Mutations in a nanobody modelled against an autophagy-related protein from Steinernema

The starting design was a 123-residue nanobody that sat against the N-terminal region of the target, a Steinernema autophagy-related protein, using both its framework and its CDR loops. All structures described here, and every gain, loss or neutral effect, came from computation rather than measurement. Residues are numbered sequentially along each chain, not by an antibody scheme.

Target sequence: MQRVSVFQWEHSLKERLADAEHILTESSGERVPVVVERVSQSNLQPIIRKNHAIPVHWNFMTFIMFVRKWLRLKPEESLVCIVNETIPSMTTTMGEIYKSHKQEDKFVYFHYCEENVFG

Starting nanobody sequence: QVQLQESGGGLVQAGGSLRLSCAASERSISLYTVGWFRQAPGREREFLAQINGSGSTTYYAESVKDRTTISRDNAKNTVYLEMNNLNADDTGIYFCAAQREYPVDEEDDKNYWGQGTQVTVSS

Here is the predicted structure of the unmutated complex.
Amino acid sequence: MQRVSVFQWEHSLKERLADAEHILTESSGERVPVVVERVSQSNLQPIIRKNHAIPVHWNFMTFIMFVRKWLRLKPEESLVCIVNETIPSMTTTMGEIYKSHKQEDKFVYFHYCEENVFG
Amino acid sequence: QVQLQESGGGLVQAGGSLRLSCAASERSISLYTVGWFRQAPGREREFLAQINGSGSTTYYAESVKDRTTISRDNAKNTVYLEMNNLNADDTGIYFCAAQREYPVDEEDDKNYWGQGTQVTVSS
């Protein structure tokens, strides 16, 4: 079962579509709309603004490093980012992930947690 | 258009229980999935539980599922949240929200939120 998104409860489909289409238009397709939310069991810090425009050519490793920096994680602290209950390959691009996992609102949804929470 | 009002908050001792009500007006809630959320100061709003319109399907956040129950009484147009074994981390403002099942127009696409009820857990 897909995880519940607080972003989807806080924003209507029409609002989310408008936001996603704005990101795509303003970036001329060079960025993809992404939502990043914390897994409820995680003790990691929340990311207050959930919607982001992520460069399409970043690979998943680069995206992970970005989230780690955002959370100010120390090197010994683990991080897992999940999309559709799976973990993409570190070399998969954000554009490929977006194409495979975007939802009807044109966002792709990641949930993050510590490795021991995921698994 | 649905109007939601939470009630049942207040001061609770650690180890105690809460029972919150989400009363709906203006429209029957029976065609809506209702969710409960909470927000502590300086924290993000957190999903707790949801229940579909008929009450046949419930879903709980893993962090609270062992001590939380969501239920509904459509005759009273009300959804309930019960949570046991409270601790200080449960302090916050609790919200209910409603999302239309099978929307047929733009007004059905709207999600409706209550104003919230404060729950404070003392040690």

Target Trp9, in a short helix, lay among binder Thr33, Phe37, Gln50, Ala97, Gln99 and Trp113. Binder Phe47 and Tyr59 rested against target Val4, while binder Asp109 and Asn111 hydrogen-bonded to the target backbone. Binder Glu44, Arg45 and Glu106 formed salt bridges with target Arg38, Glu10 and Lys14, respectively. This design served as the current lead at the outset.

Design 1 changed asparagine 111 to tyrosine, and the predicted effect was strongly negative. This CDR3 asparagine had hydrogen-bonded to the backbone of target Gln8 and Trp9. With tyrosine, the complex could not be placed reliably. A large ring probably could not reproduce the close approach of a short amide to the main chain.

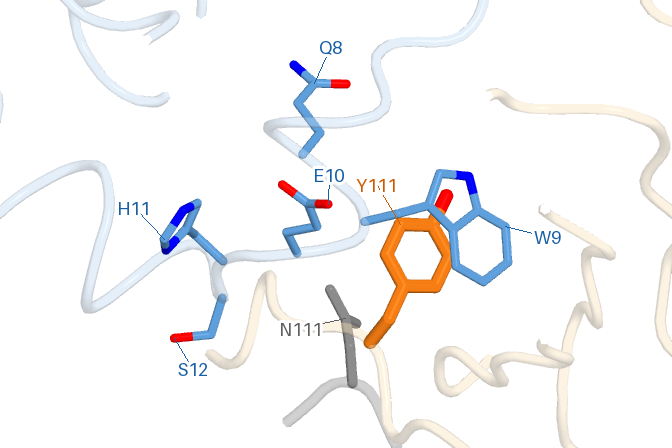
Asparagine 111 to tyrosine, overlaid on the earlier pose near target Gln8 to Ser12, with the old side chain gray, the new one orange and target residues blue. Only one of the repeated predictions is pictured each time, with dashes for its possible hydrogen bonds; a bond that most other predictions lack is treated as absent in the text.

Design 2, asparagine 111 to leucine, was computed to be highly unfavorable. It too lacked a dependable binding geometry. Leucine is close to asparagine in size but its side chain cannot hydrogen-bond, suggesting that polarity mattered here as well as bulk.

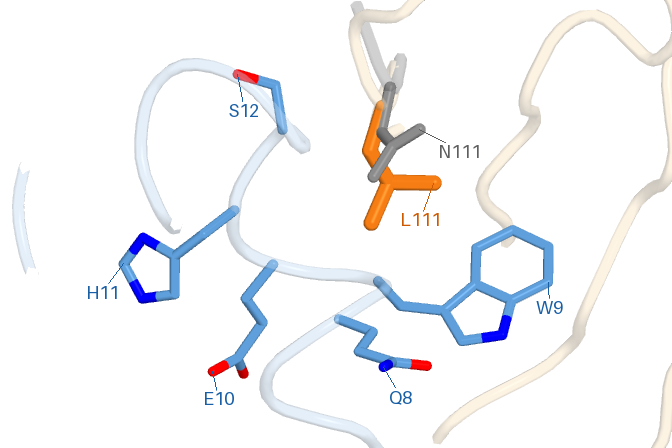
Asparagine 111 to leucine, overlaid on the earlier pose near target Gln8 to Ser12.

In design 3, glycine 35 to isoleucine had a negative predicted effect. The CDR1 glycine had only grazed target Trp9, and the mutant's placement was uncertain. The absence of a side chain may have left room for the indole ring that a branched residue would occupy.

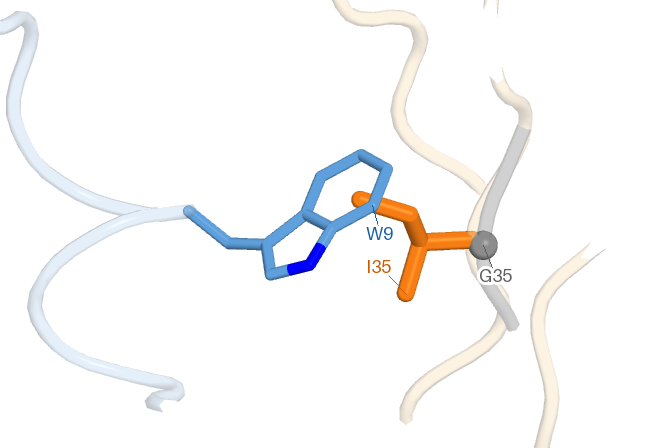
Glycine 35 to isoleucine, overlaid on the earlier pose beside target Trp9.

Design 4 changed valine 104 to glycine and was computed to be favorable. Neither residue at this CDR3 position touched the target consistently, so contacts did not explain the gain, although glycine may have let the loop settle more easily. This design became the current lead.

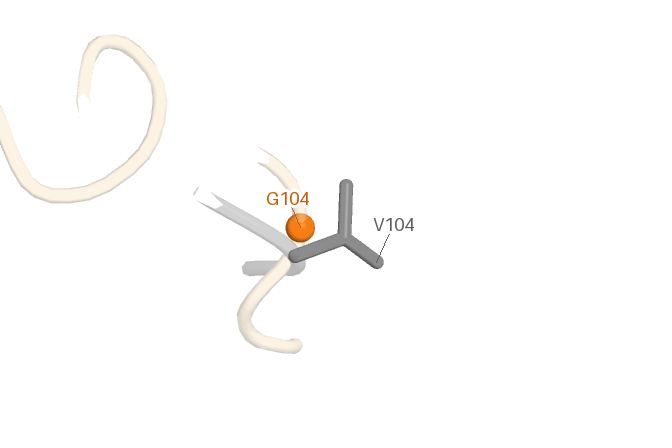
Valine 104 to glycine, with no target residue near enough to show.

For design 5, glutamine 99 to lysine, the predicted effect was neutral. Both side chains lay against target Trp9 from CDR3, and their methylene groups presumably offered the ring a similar surface. The current lead was retained.

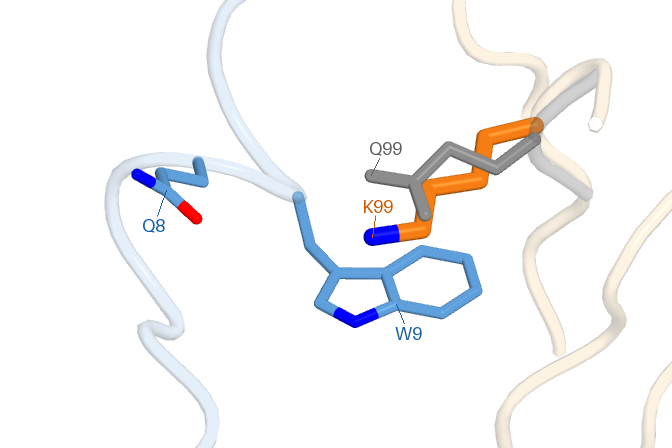
Glutamine 99 to lysine beside target Gln8 and Trp9.

Design 6 combined serine 30 to valine, asparagine 52 to serine and glutamine 99 to lysine, with a positive predicted effect. Lys99 again leaned on target Trp9, while positions 30 in CDR1 and 52 in CDR2 had no lasting target contact before or after. Since the lysine alone had been neutral, the gain apparently needed at least one of the other mutations, for reasons the contacts did not reveal. All three joined Gly104 in the current lead.

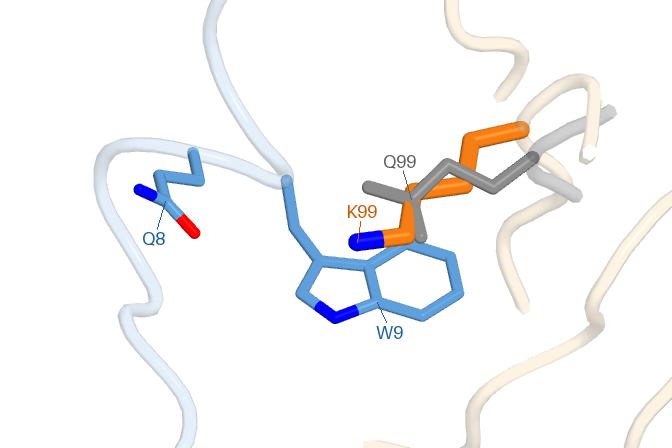
Glutamine 99 to lysine in design 6, beside target Gln8 and Trp9.

Design 7 paired tyrosine 59 to glycine with alanine 98 to proline, and the computed result was very unfavorable. Tyr59 in CDR2 had covered target Met1 and Val4 and hydrogen-bonded to the backbone of Gln2, whereas Ala98 had merely brushed Trp9. No reliable complex emerged. Removing the ring or constraining the base of CDR3 with proline could each have been responsible.

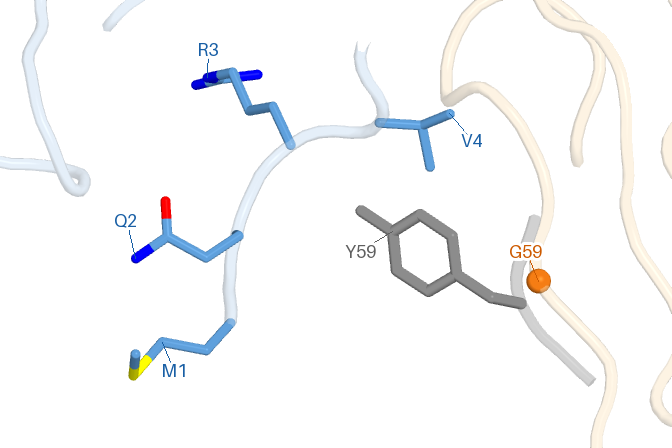
Tyrosine 59 to glycine near target Met1, Gln2, Arg3 and Val4.

Design 8 carried serine 28 to threonine, threonine 33 to serine and glutamine 50 to leucine; the predicted effect was strongly negative. Ser28 had made no regular contact, but Thr33 and Gln50 had both lined the space around target Trp9. The mutant had no well-defined pose, possibly because that lining was reshaped in two places at once.

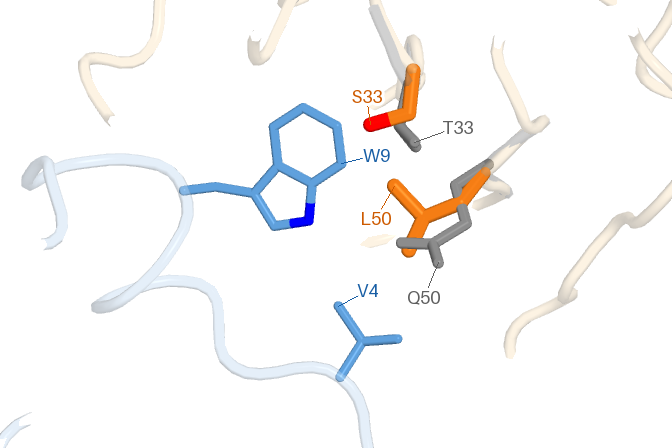
Glutamine 50 to leucine and threonine 33 to serine, overlaid on the earlier pose near target Val4 and Trp9.

Glycine 35 to arginine, in design 9, was computed to be markedly unfavorable. The glycine's faint contact with target Trp9 gave way to a complex that could not be positioned with confidence. As with isoleucine, crowding was a plausible cause, here compounded by a charge in a largely nonpolar setting.

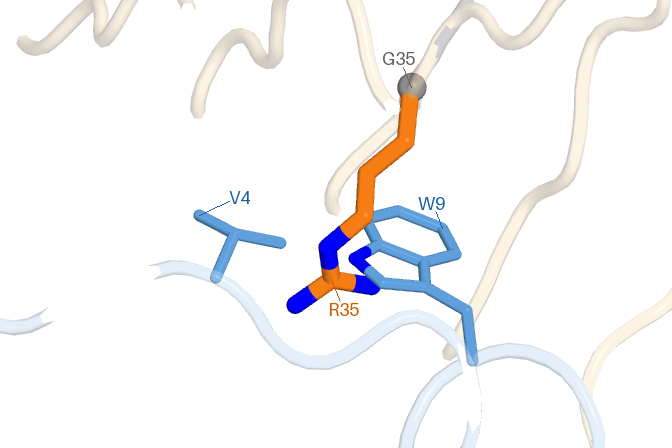
Glycine 35 to arginine, overlaid on the earlier pose near target Val4 and Trp9.

Design 10 introduced threonine 33 to serine and glycine 53 to serine, leaving the prediction essentially unchanged. Lacking threonine's methyl group, Ser33 scarcely reached target Trp9, and position 53 in CDR2 stayed out of contact. Elsewhere, binder Asp109 gained a backbone hydrogen bond to target Ser12, which Asn111 now also touched, perhaps compensating. The mutations were not kept, but their tolerance suggested that Ser33 alone did not account for design 8.

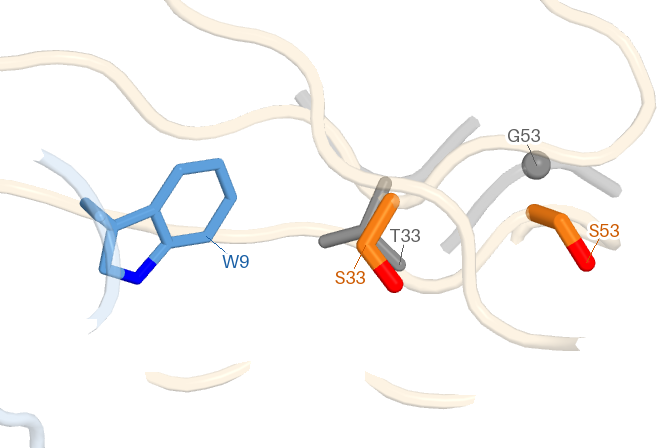
Threonine 33 to serine and glycine 53 to serine, with target Trp9.

In design 11, tyrosine 102 to proline and proline 103 to threonine were together computed to be neutral. Neither CDR3 position engaged the target in either form. Binder Asp109 came to rest against target Lys14 without evident benefit, and the current lead stood.

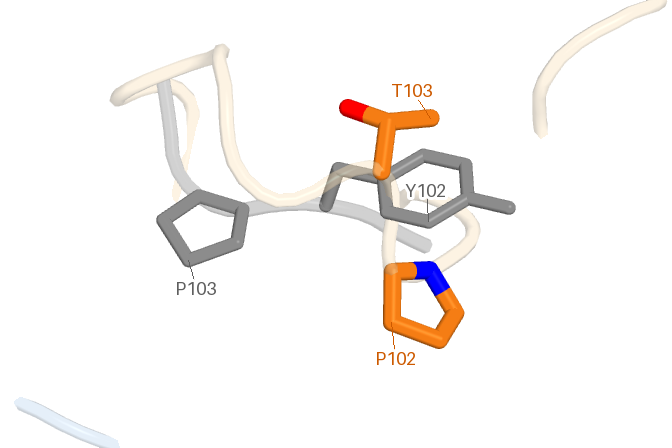
Tyrosine 102 to proline and proline 103 to threonine, with no target residue near enough to show.

Design 12 made the mutations threonine 33 to methionine, valine 34 to isoleucine and aspartate 109 to leucine, and the predicted effect was negative. Met33 preserved the contact with target Trp9, and position 34 remained marginal to it. Asp109 had only skimmed target Ser12 in the current lead; Leu109 skimmed Ser12, Leu13 and Lys14 without packing firmly. Losing an acid near the lysine may have been costly, though the mutations were not tested separately.

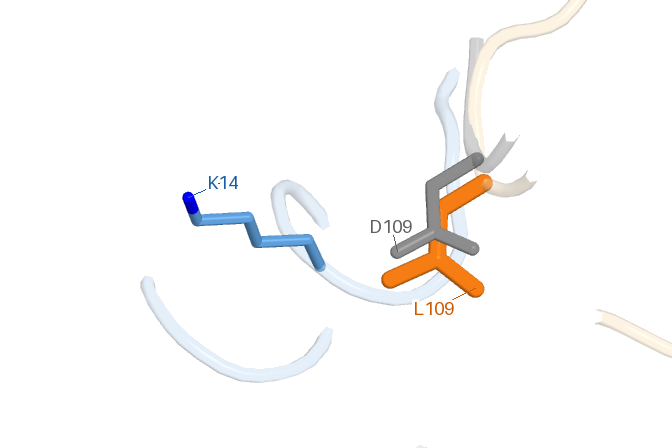
Aspartate 109 to leucine beside target Lys14.

Design 13, glycine 53 to serine with threonine 57 to lysine, had no appreciable predicted effect. Both CDR2 positions stayed clear of the target, consistent with their tolerance of added size or charge. Neither mutation was carried forward.

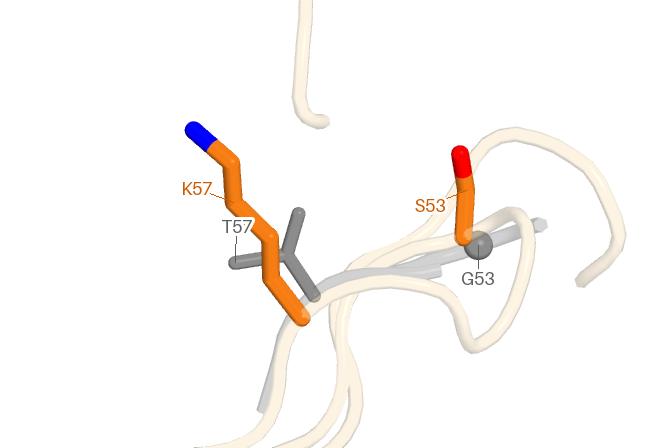
Glycine 53 to serine and threonine 57 to lysine, with no target residue near enough to show.

Design 14 combined leucine 31 to glycine with tyrosine 102 to proline and was computed to be favorable. Neither position held a contact before or after. However, binder Glu101 now lay against target Leu13 and formed a salt bridge with Arg16, and Asp109 gained a backbone hydrogen bond to target Ser12. The mutations may have repositioned CDR3 indirectly, but neither could be credited alone, and Pro102 had brought no gain alongside Thr103. This design became the current lead.

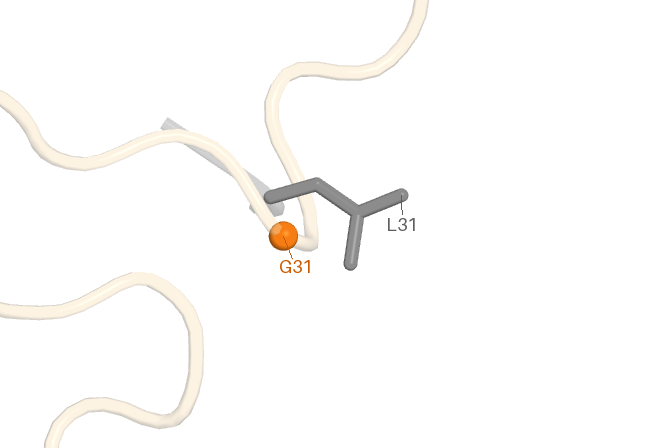
Leucine 31 to glycine, with no target residue near enough to show.

For design 15, comprising glycine 35 to asparagine, tyrosine 59 to aspartate and asparagine 111 to serine, the predicted effect was negative. Asn35 pressed on target Trp9, while binder Gln50 lost contact with it. Asp59 retained target Met1 but not Val4. Asn111 had hydrogen-bonded to the backbone of target Gln8, Trp9 and His11, whereas the shorter serine bonded only to Trp9. Binder Glu101 also lost its contacts. New interactions of binder Arg45 with target Glu10, Lys99 with the Gln8 backbone and Asp109 with Leu13 evidently did not compensate.

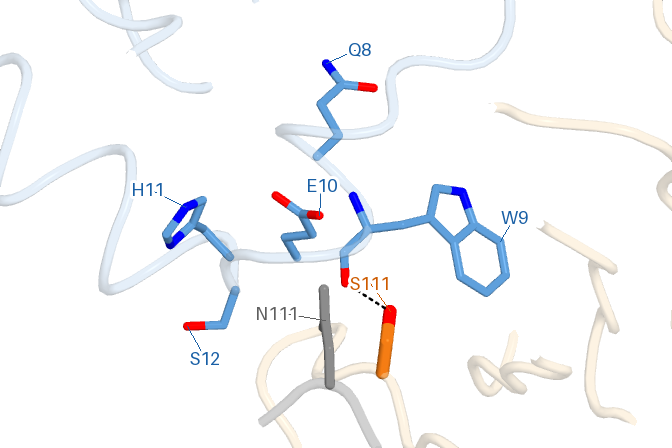
Asparagine 111 to serine near target Gln8 to Ser12.

Design 16 changed alanine 97 to glycine and glutamate 101 to glutamine, a pair computed to be strongly unfavorable. Without its methyl group, position 97 hardly touched target Trp9, and the uncharged Gln101 held neither Leu13 nor Arg16. Binder Ser63 gained contact with target Ser40, but Tyr59 left Met1, and the hydrogen bonds from Asp109 to Ser12 and Asn111 to His11 disappeared. Either mutation could have loosened the interface.

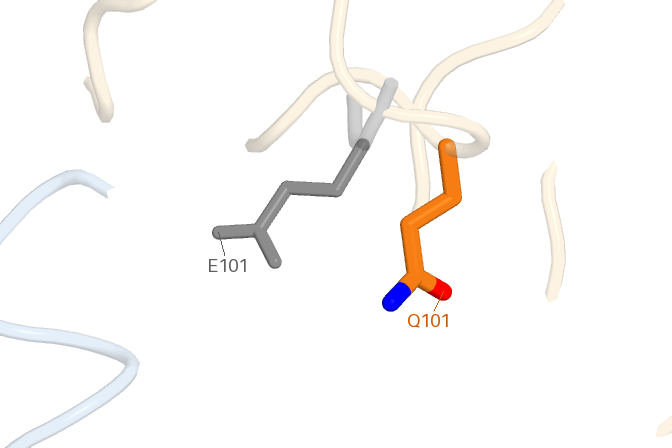
Glutamate 101 to glutamine, with the earlier binder overlaid on the new pose and no target residue near enough to show.

Design 14 was the best overall, with a confidently modelled interface and a large predicted improvement over the start. It carried Val30, Gly31, Ser52, Lys99, Pro102 and Gly104.

Final nanobody sequence: QVQLQESGGGLVQAGGSLRLSCAASERSIVGYTVGWFRQAPGREREFLAQISGSGSTTYYAESVKDRTTISRDNAKNTVYLEMNNLNADDTGIYFCAAKREPPGDEEDDKNYWGQGTQVTVSS

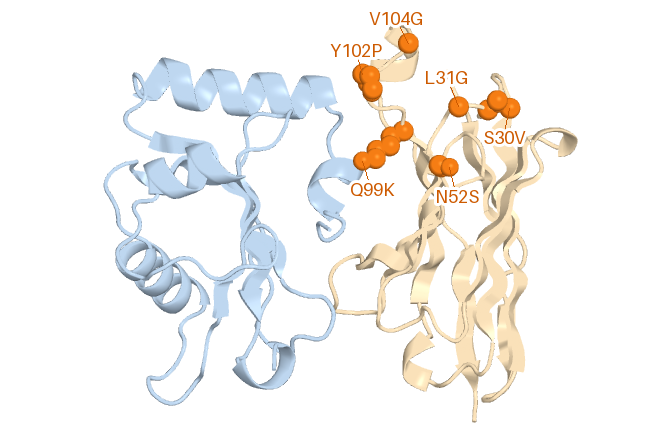
The final complex, with the target pale blue, the binder pale orange and side chains differing from the start as orange spheres.

The predictions favored a binder that enclosed target Trp9 with aromatic Phe37 and Trp113, small Ala97 and the side chains of Thr33, Gln50 and Lys99, while Gly35 left room. They favored a short amide at binder position 111 for the backbone of target Gln8, Trp9 and His11, and aromatic Phe47 and Tyr59 over target Val4. Acidic binder residues 44, 101 and 109 complemented target Arg38, Arg16 and Lys14, respectively, although the evidence for positions 59, 97, 101 and 109 came from combined mutations, and positions 37, 44, 47 and 113 were never varied. The predictions argued against adding a side chain at 35, replacing Asn111 with a bulky or nonpolar residue, or removing the CDR3 acids that faced the target. The computed gains came with changes at loop positions outside direct contact, while the enclosure of Trp9 was preserved.